# An antibody Fv against a deaminase domain protein

The target was a CMP/dCMP-type deaminase domain-containing protein from a Candidatus Vogelbacteria bacterium. Its site combined helical, strand and loop residues, with hydrophobic side chains lying among charged ones.

Target sequence: MNTKRTFRELALDIGRRSPCKIQVGAVLSDRKGRVISWGWNHYDDAHKSTVHAEEYAFKRANPDRIKTGGITLTVAGSHCNNHTSVYSRPCIGRCLKLVLKHKIKIIEYTTREGGWEKITVSSIK

Starting Fv: VH: EVQLQQSGPELEKPGASVKISCMASGYTFTYYTMNWVKQSNGKSLEWIGNIDPGDGKTRYNQKFKDKATLTVDKSSSTAYMQLKSLTSEDSAVYYCARGDGDDPKNQALDYWGQGTSVTVSS VL: DIVMTQSPATLSVTPGDRVSLSCRASQSIDLYLHWYQQKSHESPRLLIKYALLSTIPSRFSGSGSGSDFTLSINSVEPEDVGVYYCQNSGGSVYTFGSGTKLEIK

Predicted structure:
Amino acid sequence: MNTKRTFRELALDIGRRSPCKIQVGAVLSDRKGRVISWGWNHYDDAHKSTVHAEEYAFKRANPDRIKTGGITLTVAGSHCNNHTSVYSRPCIGRCLKLVLKHKIKIIEYTTREGGWEKITVSSIK
Amino acid sequence: EVQLQQSGPELEKPGASVKISCMASGYTFTYYTMNWVKQSNGKSLEWIGNIDPGDGKTRYNQKFKDKATLTVDKSSSTAYMQLKSLTSEDSAVYYCARGDGDDPKNQALDYWGQGTSVTVSS
Amino acid sequence: DIVMTQSPATLSVTPGDRVSLSCRASQSIDLYLHWYQQKSHESPRLLIKYALLSTIPSRFSGSGSGSDFTLSINSVEPEDVGVYYCQNSGGSVYTFGSGTKLEIK
């Protein structure tokens, strides 16, 4: 019985909770490999807008655990109908600004080719 | 595994037209813009414009709007650039380059073709 | 058009050196700045996107925002010889700097 799960697999599973056509899941994890929080994209009726998976994960996170540093953001996107992979790099506007604000250094995300890309985020200064 | 294969070198006379092709493979052609870049004298890089293969919508650098025409053939995953009324100033290497698909206005060029040399002789 | 100014024009270094290449935009482009490497007889290759994002592992890192940007190479290797270009995507027309040529002494 295999019960181990990577953060990539967890992000995909979290994305299944999304009601959207493109399902996105996000997981924040610490350097000891423990989950801090997770989120999925959904519609915010109050603001008539989509909440991004990353935003939701940050909203649900304990800020004290984020401040410890060494945090990885893992983002997975797929089509709801056939589960094929979707490019899911955090958007420049809202999501990358949250990444910079919280000094997230490592991001990994799905590509449209069914693979993953892992990137380092440099500080602004 | 993303590859952009461009057509071969062109040698033309002034006033002629040339059509350069860029065949894409290893990704879904309609998900990413195709950009064209001119490199003069092995140094100066100039963005010519791009095309969205999904709907054929184009954007041009004003400098090239009357020189270049961008088209696509979705069935063959091929982008084309036609240069008309060639002069010696059009002699350069021309690249196709794939745009980042997550922001149609503000893109990095993440994969490049091998380049097509165009030489316009007197 | 947004003018991209790169300096120095040429940078001569010894393998193992830590180096920085500068790119300045004539007006703010937020994070919409990208860095490319072009080796002799090759096409440009994307190194850094959106000022700060690089593929792991990488000796290349980007910094800056607004109008002042830097590409850093933390330990230069002989294979890094080439010309480095910055590219603006924040304006209506994408524009490139004139490049910095990196040489080994």
């Amino acid at each position: 019985m295999n019960t181990k799960r990577t953060f990539r697999e967890l992000a995909l599973d979290i994305g299944r909770r999304s009601p959207c056509k493109i399902q996105v899941g996000a997981v924040l994890s610490d350097r000891k490999g423990r989950v801090i929080s997770w989120g999925w994209n959904h519609y915010d009726d109050a603001h008539k807008s989509t909440v991004h998976a990353e935003e939701y994960a940050f909203k649900r996170a304990n800020p004290d655990r984020i401040k410890t540093g060494g945090i990885t953001l893992t983002v997975a996107g797929s089509h709801c109908n056939n589960h094929t992979s979707v490019y899911s790099r955090p958007c420049i506007g809202r999501c990358l600004k949250l990444v910079l604000k919280h000094k997230i250094k490592i991001i990994e995300y799905t590509t449209r080719e069914g693979g993953w890309e892992k990137i380092t985020v440099s500080s602004i200064k | 595994e993303v590859q952009l294969q461009q057509s071969g070198p062109e040698l033309e006379k002034p006033g002629a037209s040339v059509k350069i092709s860029c065949m894409a493979s290893g990704y879904t052609f309609t998900y990413y813009t195709m950009n064209w870049v001119k490199q003069s004298n092995g140094k100066s890089l100039e963005w010519i414009g791009n095309i969205d293969p999904g709907d054929g919508k184009t954007r041009y650098n004003q400098k090239f709007k009357d020189k270049a025409t961008l088209t696509v053939d979705k069935s063959s995953s091929t982008a084309y650039m036609q240069l008309k009324s060639l002069t010696s100033e059009d002699s350069a290497v021309y690249y196709c380059a794939r745009g980042d698909g997550d922001d149609p206005k503000n893109q990095a060029l993440d994969y490049w073709g091998q380049g097509t040399s165009v030489t316009v002789s007197s | 058009d947004i003018v991209m100014t790169q300096s120095p024009a040429t940078l001569s270094v010894t393998p193992g050196d830590r180096v920085s290449l500068s790119c300045r935009a004539s007006q703010s482009i937020d994070l919409y700045l990208h860095w490319y490497q072009q080796k002799s007889h090759e096409s440009p290759r994307l190194l850094i996107k959106y000022a700060l994002l690089s593929t792991i592992p990488s000796r290349f890192s980007g910094s800056g925002s607004g109008s002042d940007f830097t590409l850093s190479i933390n330990s230069v290797e002989p294979e890094d010889v080439g010309v480095y270009y910055c590219q603006n995507s924040g304006g209506s027309v994408y524009t490139f700097g004139s490049g910095t040529k990196l040489e080994i002494k």

The prefixes H: and L: mark the binder's heavy and light chains, and unprefixed residues belong to the target. Numbering runs sequentially along each chain, not by an antibody scheme. All structures and binding outcomes were computed, not measured.

At the start, CDR-L2 lay along Ile119 to Ser122, while the heavy chain reached Tyr87 and Arg112. Each step modified the baseline, the best design up to that point, and was compared with it.

## Step 1: L:S54F

The L:S54F variant was predicted to bind more weakly than the baseline. L:Ser54, in CDR-L2, had formed a backbone hydrogen bond with Thr120. The variant had no reliable pose, but a rigid ring may have fitted poorly beside this backbone pairing.

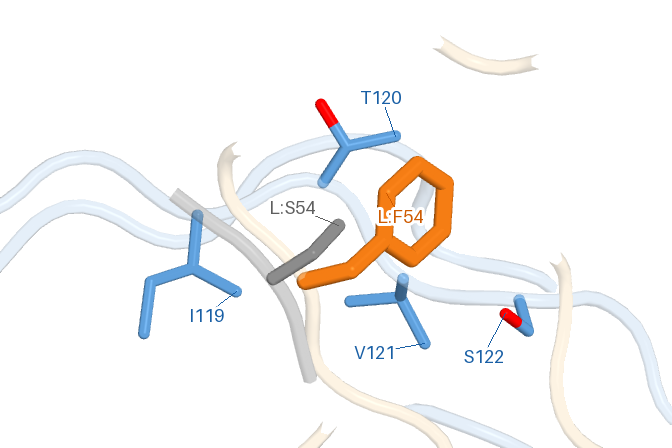
L:S54F beside Thr120 and Ser122, with the old side chain gray, the new one orange and target residues blue. Throughout, dashed lines are the polar contacts of just the one model drawn; the text counts only contacts that most of the models share.

## Step 2: H:G101L, L:D30E and L:L31E

Together, H:G101L, L:D30E and L:L31E reduced predicted binding. The original residues, in CDR-H3 and CDR-L1, had only grazed Arg112, Lys97 and Leu96, respectively. A charge beside Leu96 could have been costly, but the variant could not be placed confidently and no replacement was isolated.

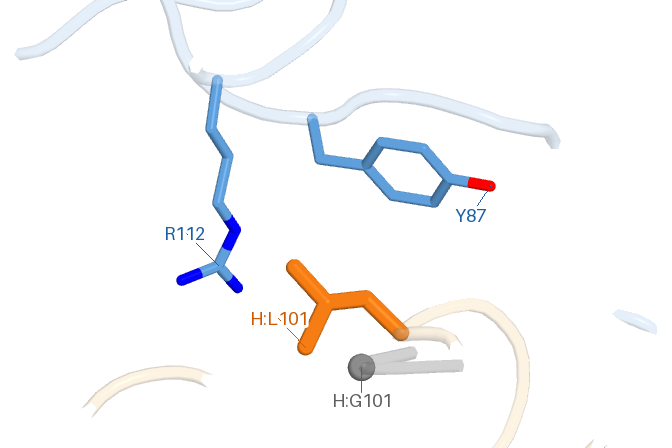
H:G101L near Tyr87 and Arg112, with the variant laid onto the earlier pose.

## Step 3: L:Y50D

In the model, L:Y50D seemed to hurt binding. L:Tyr50 of CDR-L2 had packed against Arg89 and Ile92, and its replacement left the pose uncertain. Aspartate might complement arginine, but probably could not replace the ring's broad surface.

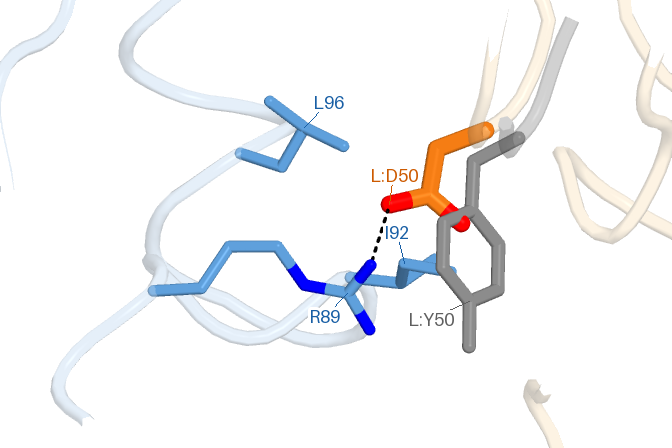
L:Y50D near Arg89, Ile92 and Leu96.

## Step 4: L:Y50T

Predicted binding with L:Y50T worsened, again without a dependable pose. Threonine is neutral, so this second loss suggested that the missing aromatic packing on Arg89 and Ile92 mattered more than added charge.

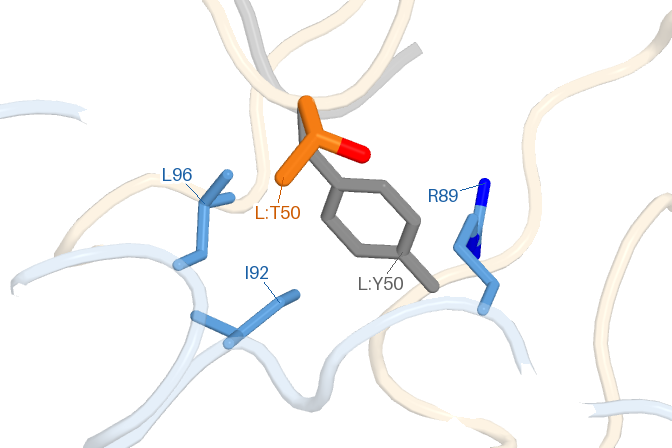
L:Y50T near Arg89, Ile92 and Leu96.

## Step 5: L:L52Q

The L:L52Q variant was expected to bind more strongly, and became the baseline. L:Leu52 of CDR-L2 had packed on Leu100, Ser122 and Ile124. Glutamine kept the Leu100 contact and the backbone pairing with Ser122, and added hydrogen bonds to Ser122 and Ser123.

Elsewhere, L:Leu31 settled against Leu96 and Leu100, and L:Leu53 against Leu96, while H:Tyr32 left Arg112. The gain may have reflected this reseating as much as the new bonds.

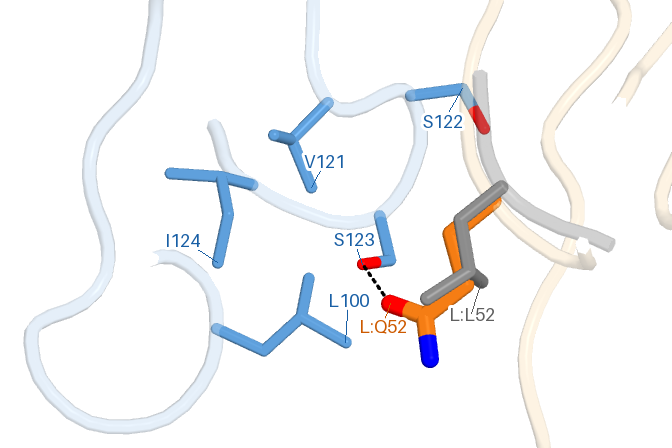
L:L52Q near Leu100, Ser122, Ser123 and Ile124.

## Step 6: H:Y31R, H:Y32L and L:Q52H

Combining H:Y31R, H:Y32L and L:Q52H lowered predicted binding. In CDR-H1, H:Tyr31 had packed on Arg112 and H:Tyr32 had brushed Glu113, while L:Gln52 had bonded to Ser122 and Ser123. Repulsion between H:Arg31 and Arg112 was plausible, but no trustworthy pose emerged to support it.

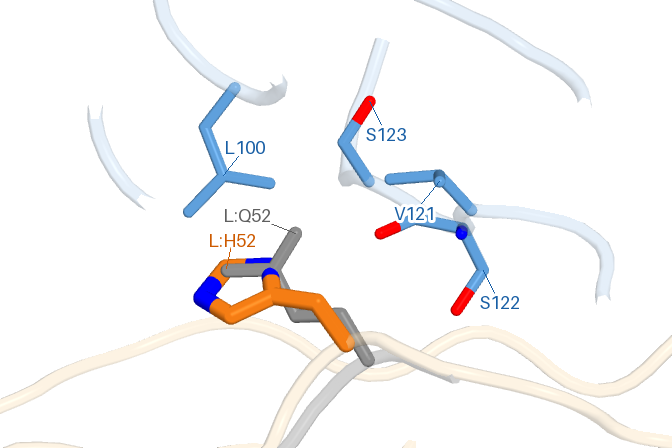
L:Q52H near Leu100, Ser122 and Ser123.

## Step 7: L:Q52W

L:Q52W appeared to help predicted binding and was carried forward. Tryptophan gave up the hydrogen bond to Ser123, kept the backbone bonds with Ser122, and packed on both Leu100 and Ser122. L:Leu53 gained Ile107, while L:Ser61 lost its packing on Ser122. The broad indole surface apparently outweighed the lost polar contact.

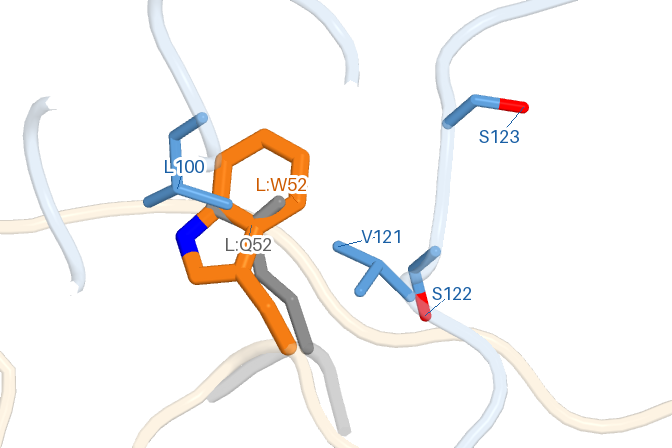
L:Q52W near Leu100, Ser122 and Ser123.

## Step 8: L:L31V

Computed binding with L:L31V worsened sharply, and no convincing pose remained. L:Leu31 had by then packed against Ile92, Leu96, Lys97 and Leu100. Valine is also hydrophobic, but being shorter and branched near the backbone, it probably could not span this patch.

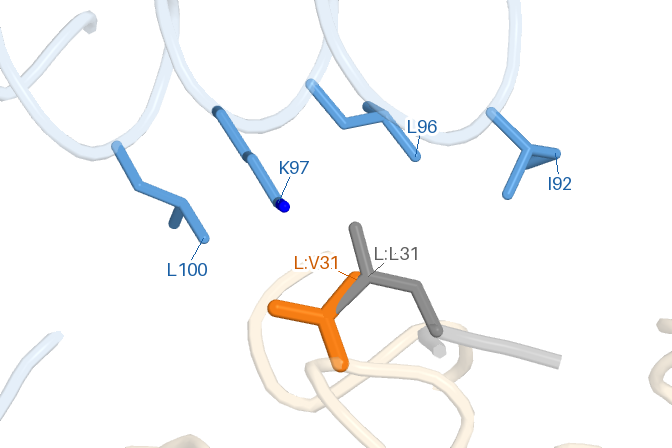
L:L31V near Ile92, Leu96, Lys97 and Leu100.

## Step 9: L:S54Q

The L:S54Q variant was predicted to bind more tightly and became the baseline. Glutamine preserved serine's backbone bond with Thr120, packed on that residue and hydrogen-bonded to Ser122, although L:Leu53 lost Leu96. A flexible polar side chain seemed to suit these hydroxyl-bearing neighbors better than phenylalanine had.

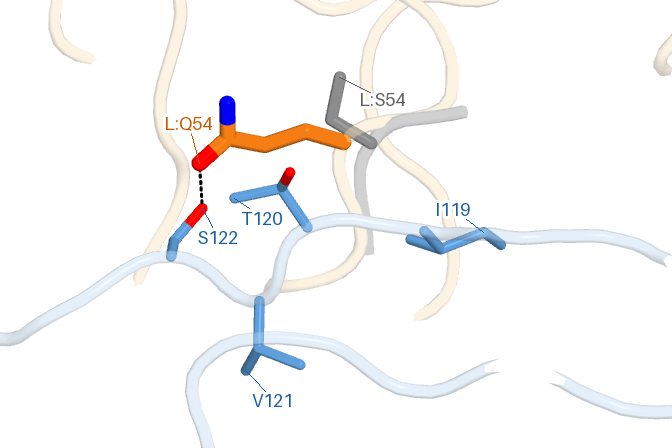
L:S54Q beside Thr120 and Ser122.

## Step 10: H:T28R, H:Y31W and L:W52S

The effect of H:T28R, H:Y31W and L:W52S was a large reduction in predicted binding. H:Thr28 of CDR-H1 had hydrogen-bonded to Glu113, H:Tyr31 had packed on Arg112 and Glu113, and L:Trp52 had covered Leu100, Ser122 and Ile124. Both ends of the interface changed at once and the pose was unresolved, so the loss could not be apportioned.

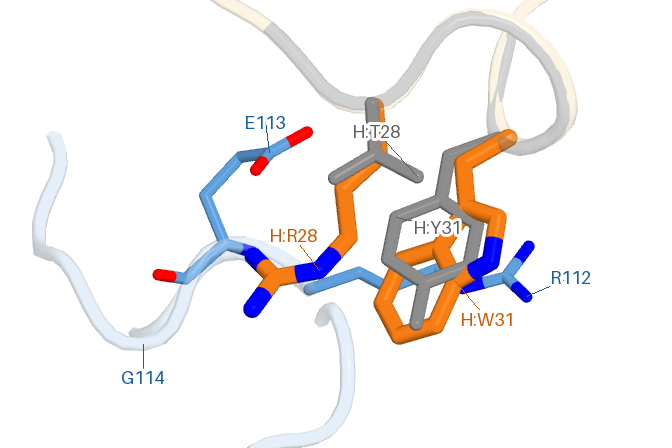
H:Y31W and H:T28R near Arg112 and Glu113, with the variant laid onto the earlier pose.

## Step 11: H:G101D, H:D110R and L:T55V

H:G101D, H:D110R and L:T55V together seemed to help binding in the model, and all were retained. Where glycine had only skimmed Tyr87, H:Asp101 packed on it and formed a salt bridge with Arg89. The other positions had lacked steady contacts. Now H:Arg110 of CDR-H3 lightly touched Glu117, and L:Val55 of CDR-L2 grazed Ile119.

L:Gln54 lost its hydrogen bond to Ser122. Better charge complementarity was a reasonable explanation for the gain, though no replacement was tested alone.

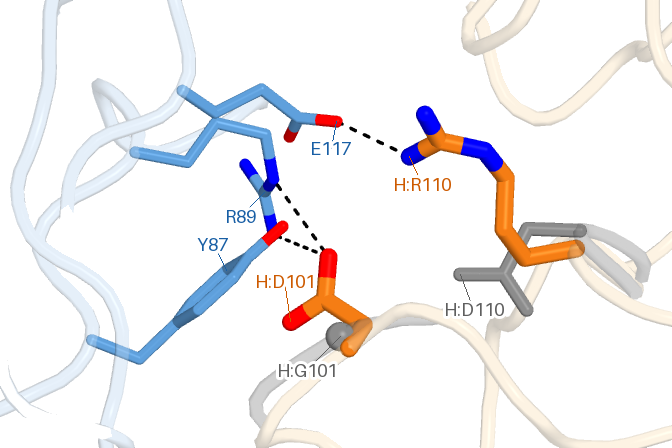
H:G101D and H:D110R near Tyr87, Arg89 and Glu117.

## Step 12: H:D100A, H:D102W and L:Y50W

Predicted binding with H:D100A, H:D102W and L:Y50W fell steeply, leaving no credible pose. In CDR-H3, H:Asp100 had sat near the like-charged Glu117 and H:Asp102 had packed on Tyr87. L:Tyr50 had rested on Arg89 and Ile92. Any relief of repulsion may have been overwhelmed by crowding from the tryptophans.

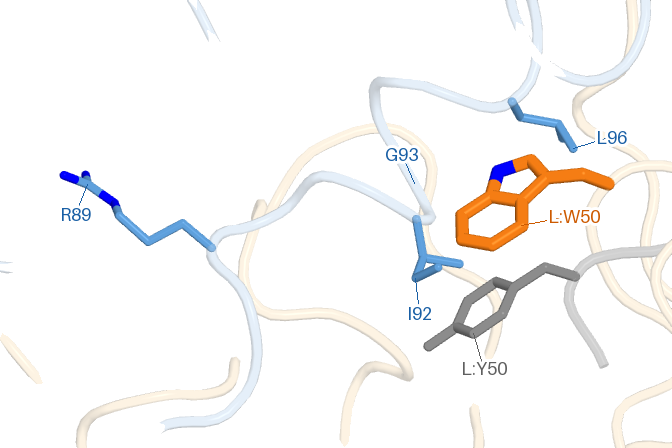
L:Y50W near Arg89, Ile92 and Leu96.

## Step 13: H:Y32L

The H:Y32L variant was expected to bind more weakly. Tyrosine had made only glancing contact with Glu113, and leucine made no steady contact. So small a change did not readily explain the result.

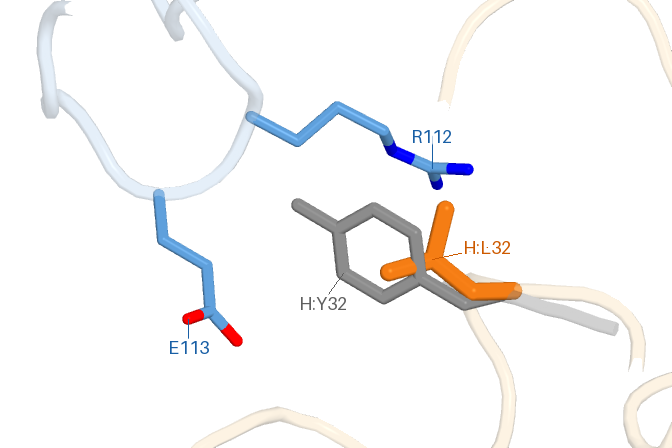
H:Y32L near Arg112 and Glu113.

## Step 14: H:Y31E, L:K49H and L:Q54L

Introducing H:Y31E, L:K49H and L:Q54L greatly reduced predicted binding. H:Glu31 still packed on Arg112 but brought a like charge close to Glu113. The framework residue L:Lys49 had hydrogen-bonded to Tyr109 and formed a salt bridge with Glu117, whereas histidine merely brushed Arg89 and Ile119.

L:Leu54 kept the Thr120 contacts, L:Tyr50 gained a hydrogen bond to Arg89, and L:Leu53 traded Ile107 for Leu96. The electrostatic changes were the likeliest causes, though neither was isolated.

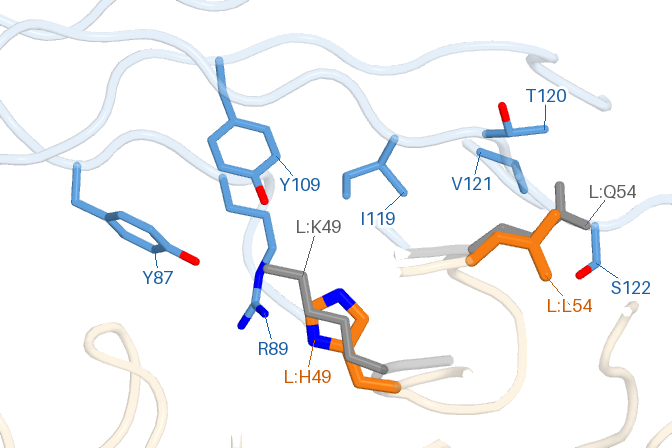
L:Q54L and L:K49H near Arg89, Tyr109, Ile119 and Thr120.

## Step 15: H:Y27E

By the prediction, H:Y27E hurt binding badly. This CDR-H1 position barely reached Glu113 before or after, and L:Leu53 lost Ile107. The contacts explained little, although charge repulsion or loss of a ring supporting the loop could have contributed.

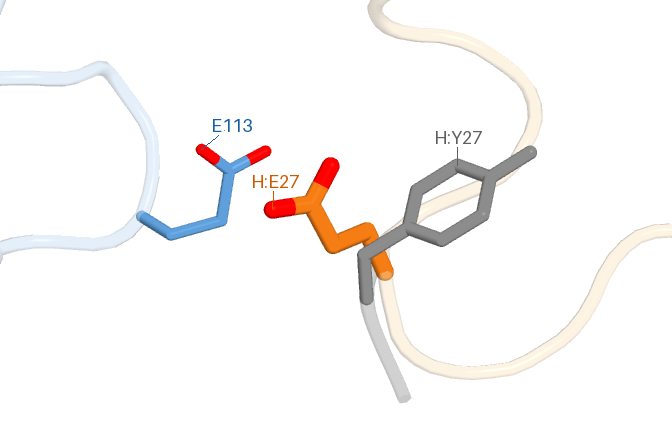
H:Y27E near Glu113.

## Step 16: H:D101G, L:W52V and L:Q54T

Modelled binding with H:D101G, L:W52V and L:Q54T worsened greatly. Glycine forfeited the Arg89 salt bridge and the packing on Tyr87. L:Val52 kept Leu100 but no longer packed on Ser122 or Ile124, and L:Thr54 exchanged packing on Thr120 for a hydrogen bond to Ser122. L:Leu53 regained Leu96, while L:Leu31 lost Lys97. The backbone pairing survived, suggesting that the side chains contributed substantially.

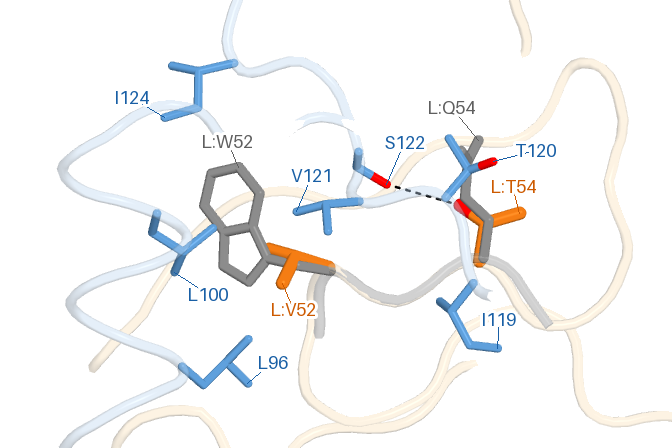
L:W52V and L:Q54T near Leu100, Thr120, Ser122 and Ile124.

## The resulting design

The best design was the baseline from step 11, carrying H:G101D, H:D110R, L:L52W, L:S54Q and L:T55V. It was predicted to bind far better than the starting Fv, with a confidently modelled interface.

Final Fv: VH: EVQLQQSGPELEKPGASVKISCMASGYTFTYYTMNWVKQSNGKSLEWIGNIDPGDGKTRYNQKFKDKATLTVDKSSSTAYMQLKSLTSEDSAVYYCARGDDDDPKNQALRYWGQGTSVTVSS VL: DIVMTQSPATLSVTPGDRVSLSCRASQSIDLYLHWYQQKSHESPRLLIKYAWLQVIPSRFSGSGSGSDFTLSINSVEPEDVGVYYCQNSGGSVYTFGSGTKLEIK

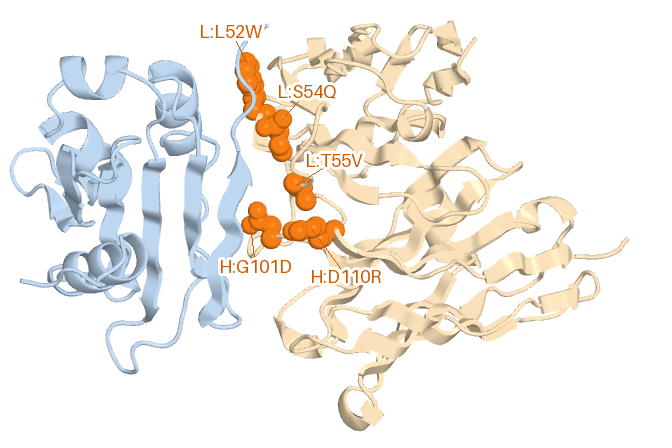
The whole final complex, with the target pale blue, the binder pale orange and side chains differing from the start as orange spheres.

## What the target asked of a binder

The predictions favored a CDR-L2 backbone paired with Thr120 and Ser122, surrounded by well-fitted side chains. Single replacements supported the broad ring of L:Trp52 over Leu100, the flexible amide of L:Gln54 beside Thr120, the aromatic L:Tyr50 against Arg89 and Ile92, and the reach of L:Leu31 across Leu96 and Leu100. L:Leu53 added hydrophobic packing on Ile107, Ile119 and Val121.

Around this core, the models favored complementary charges, with L:Lys49 facing Glu117, H:Asp101 facing Arg89 and L:Asp30 facing Lys97, although these were changed only in combination. H:Thr28 and H:Tyr31 held the loop at Arg112 and Glu113.

The predictions argued against shortening L:Leu31 or L:Tyr50, placing phenylalanine at L:54, or bringing acidic residues near Glu113. They also favored keeping H:Tyr27 and H:Tyr32, whose slight contacts understated their apparent importance.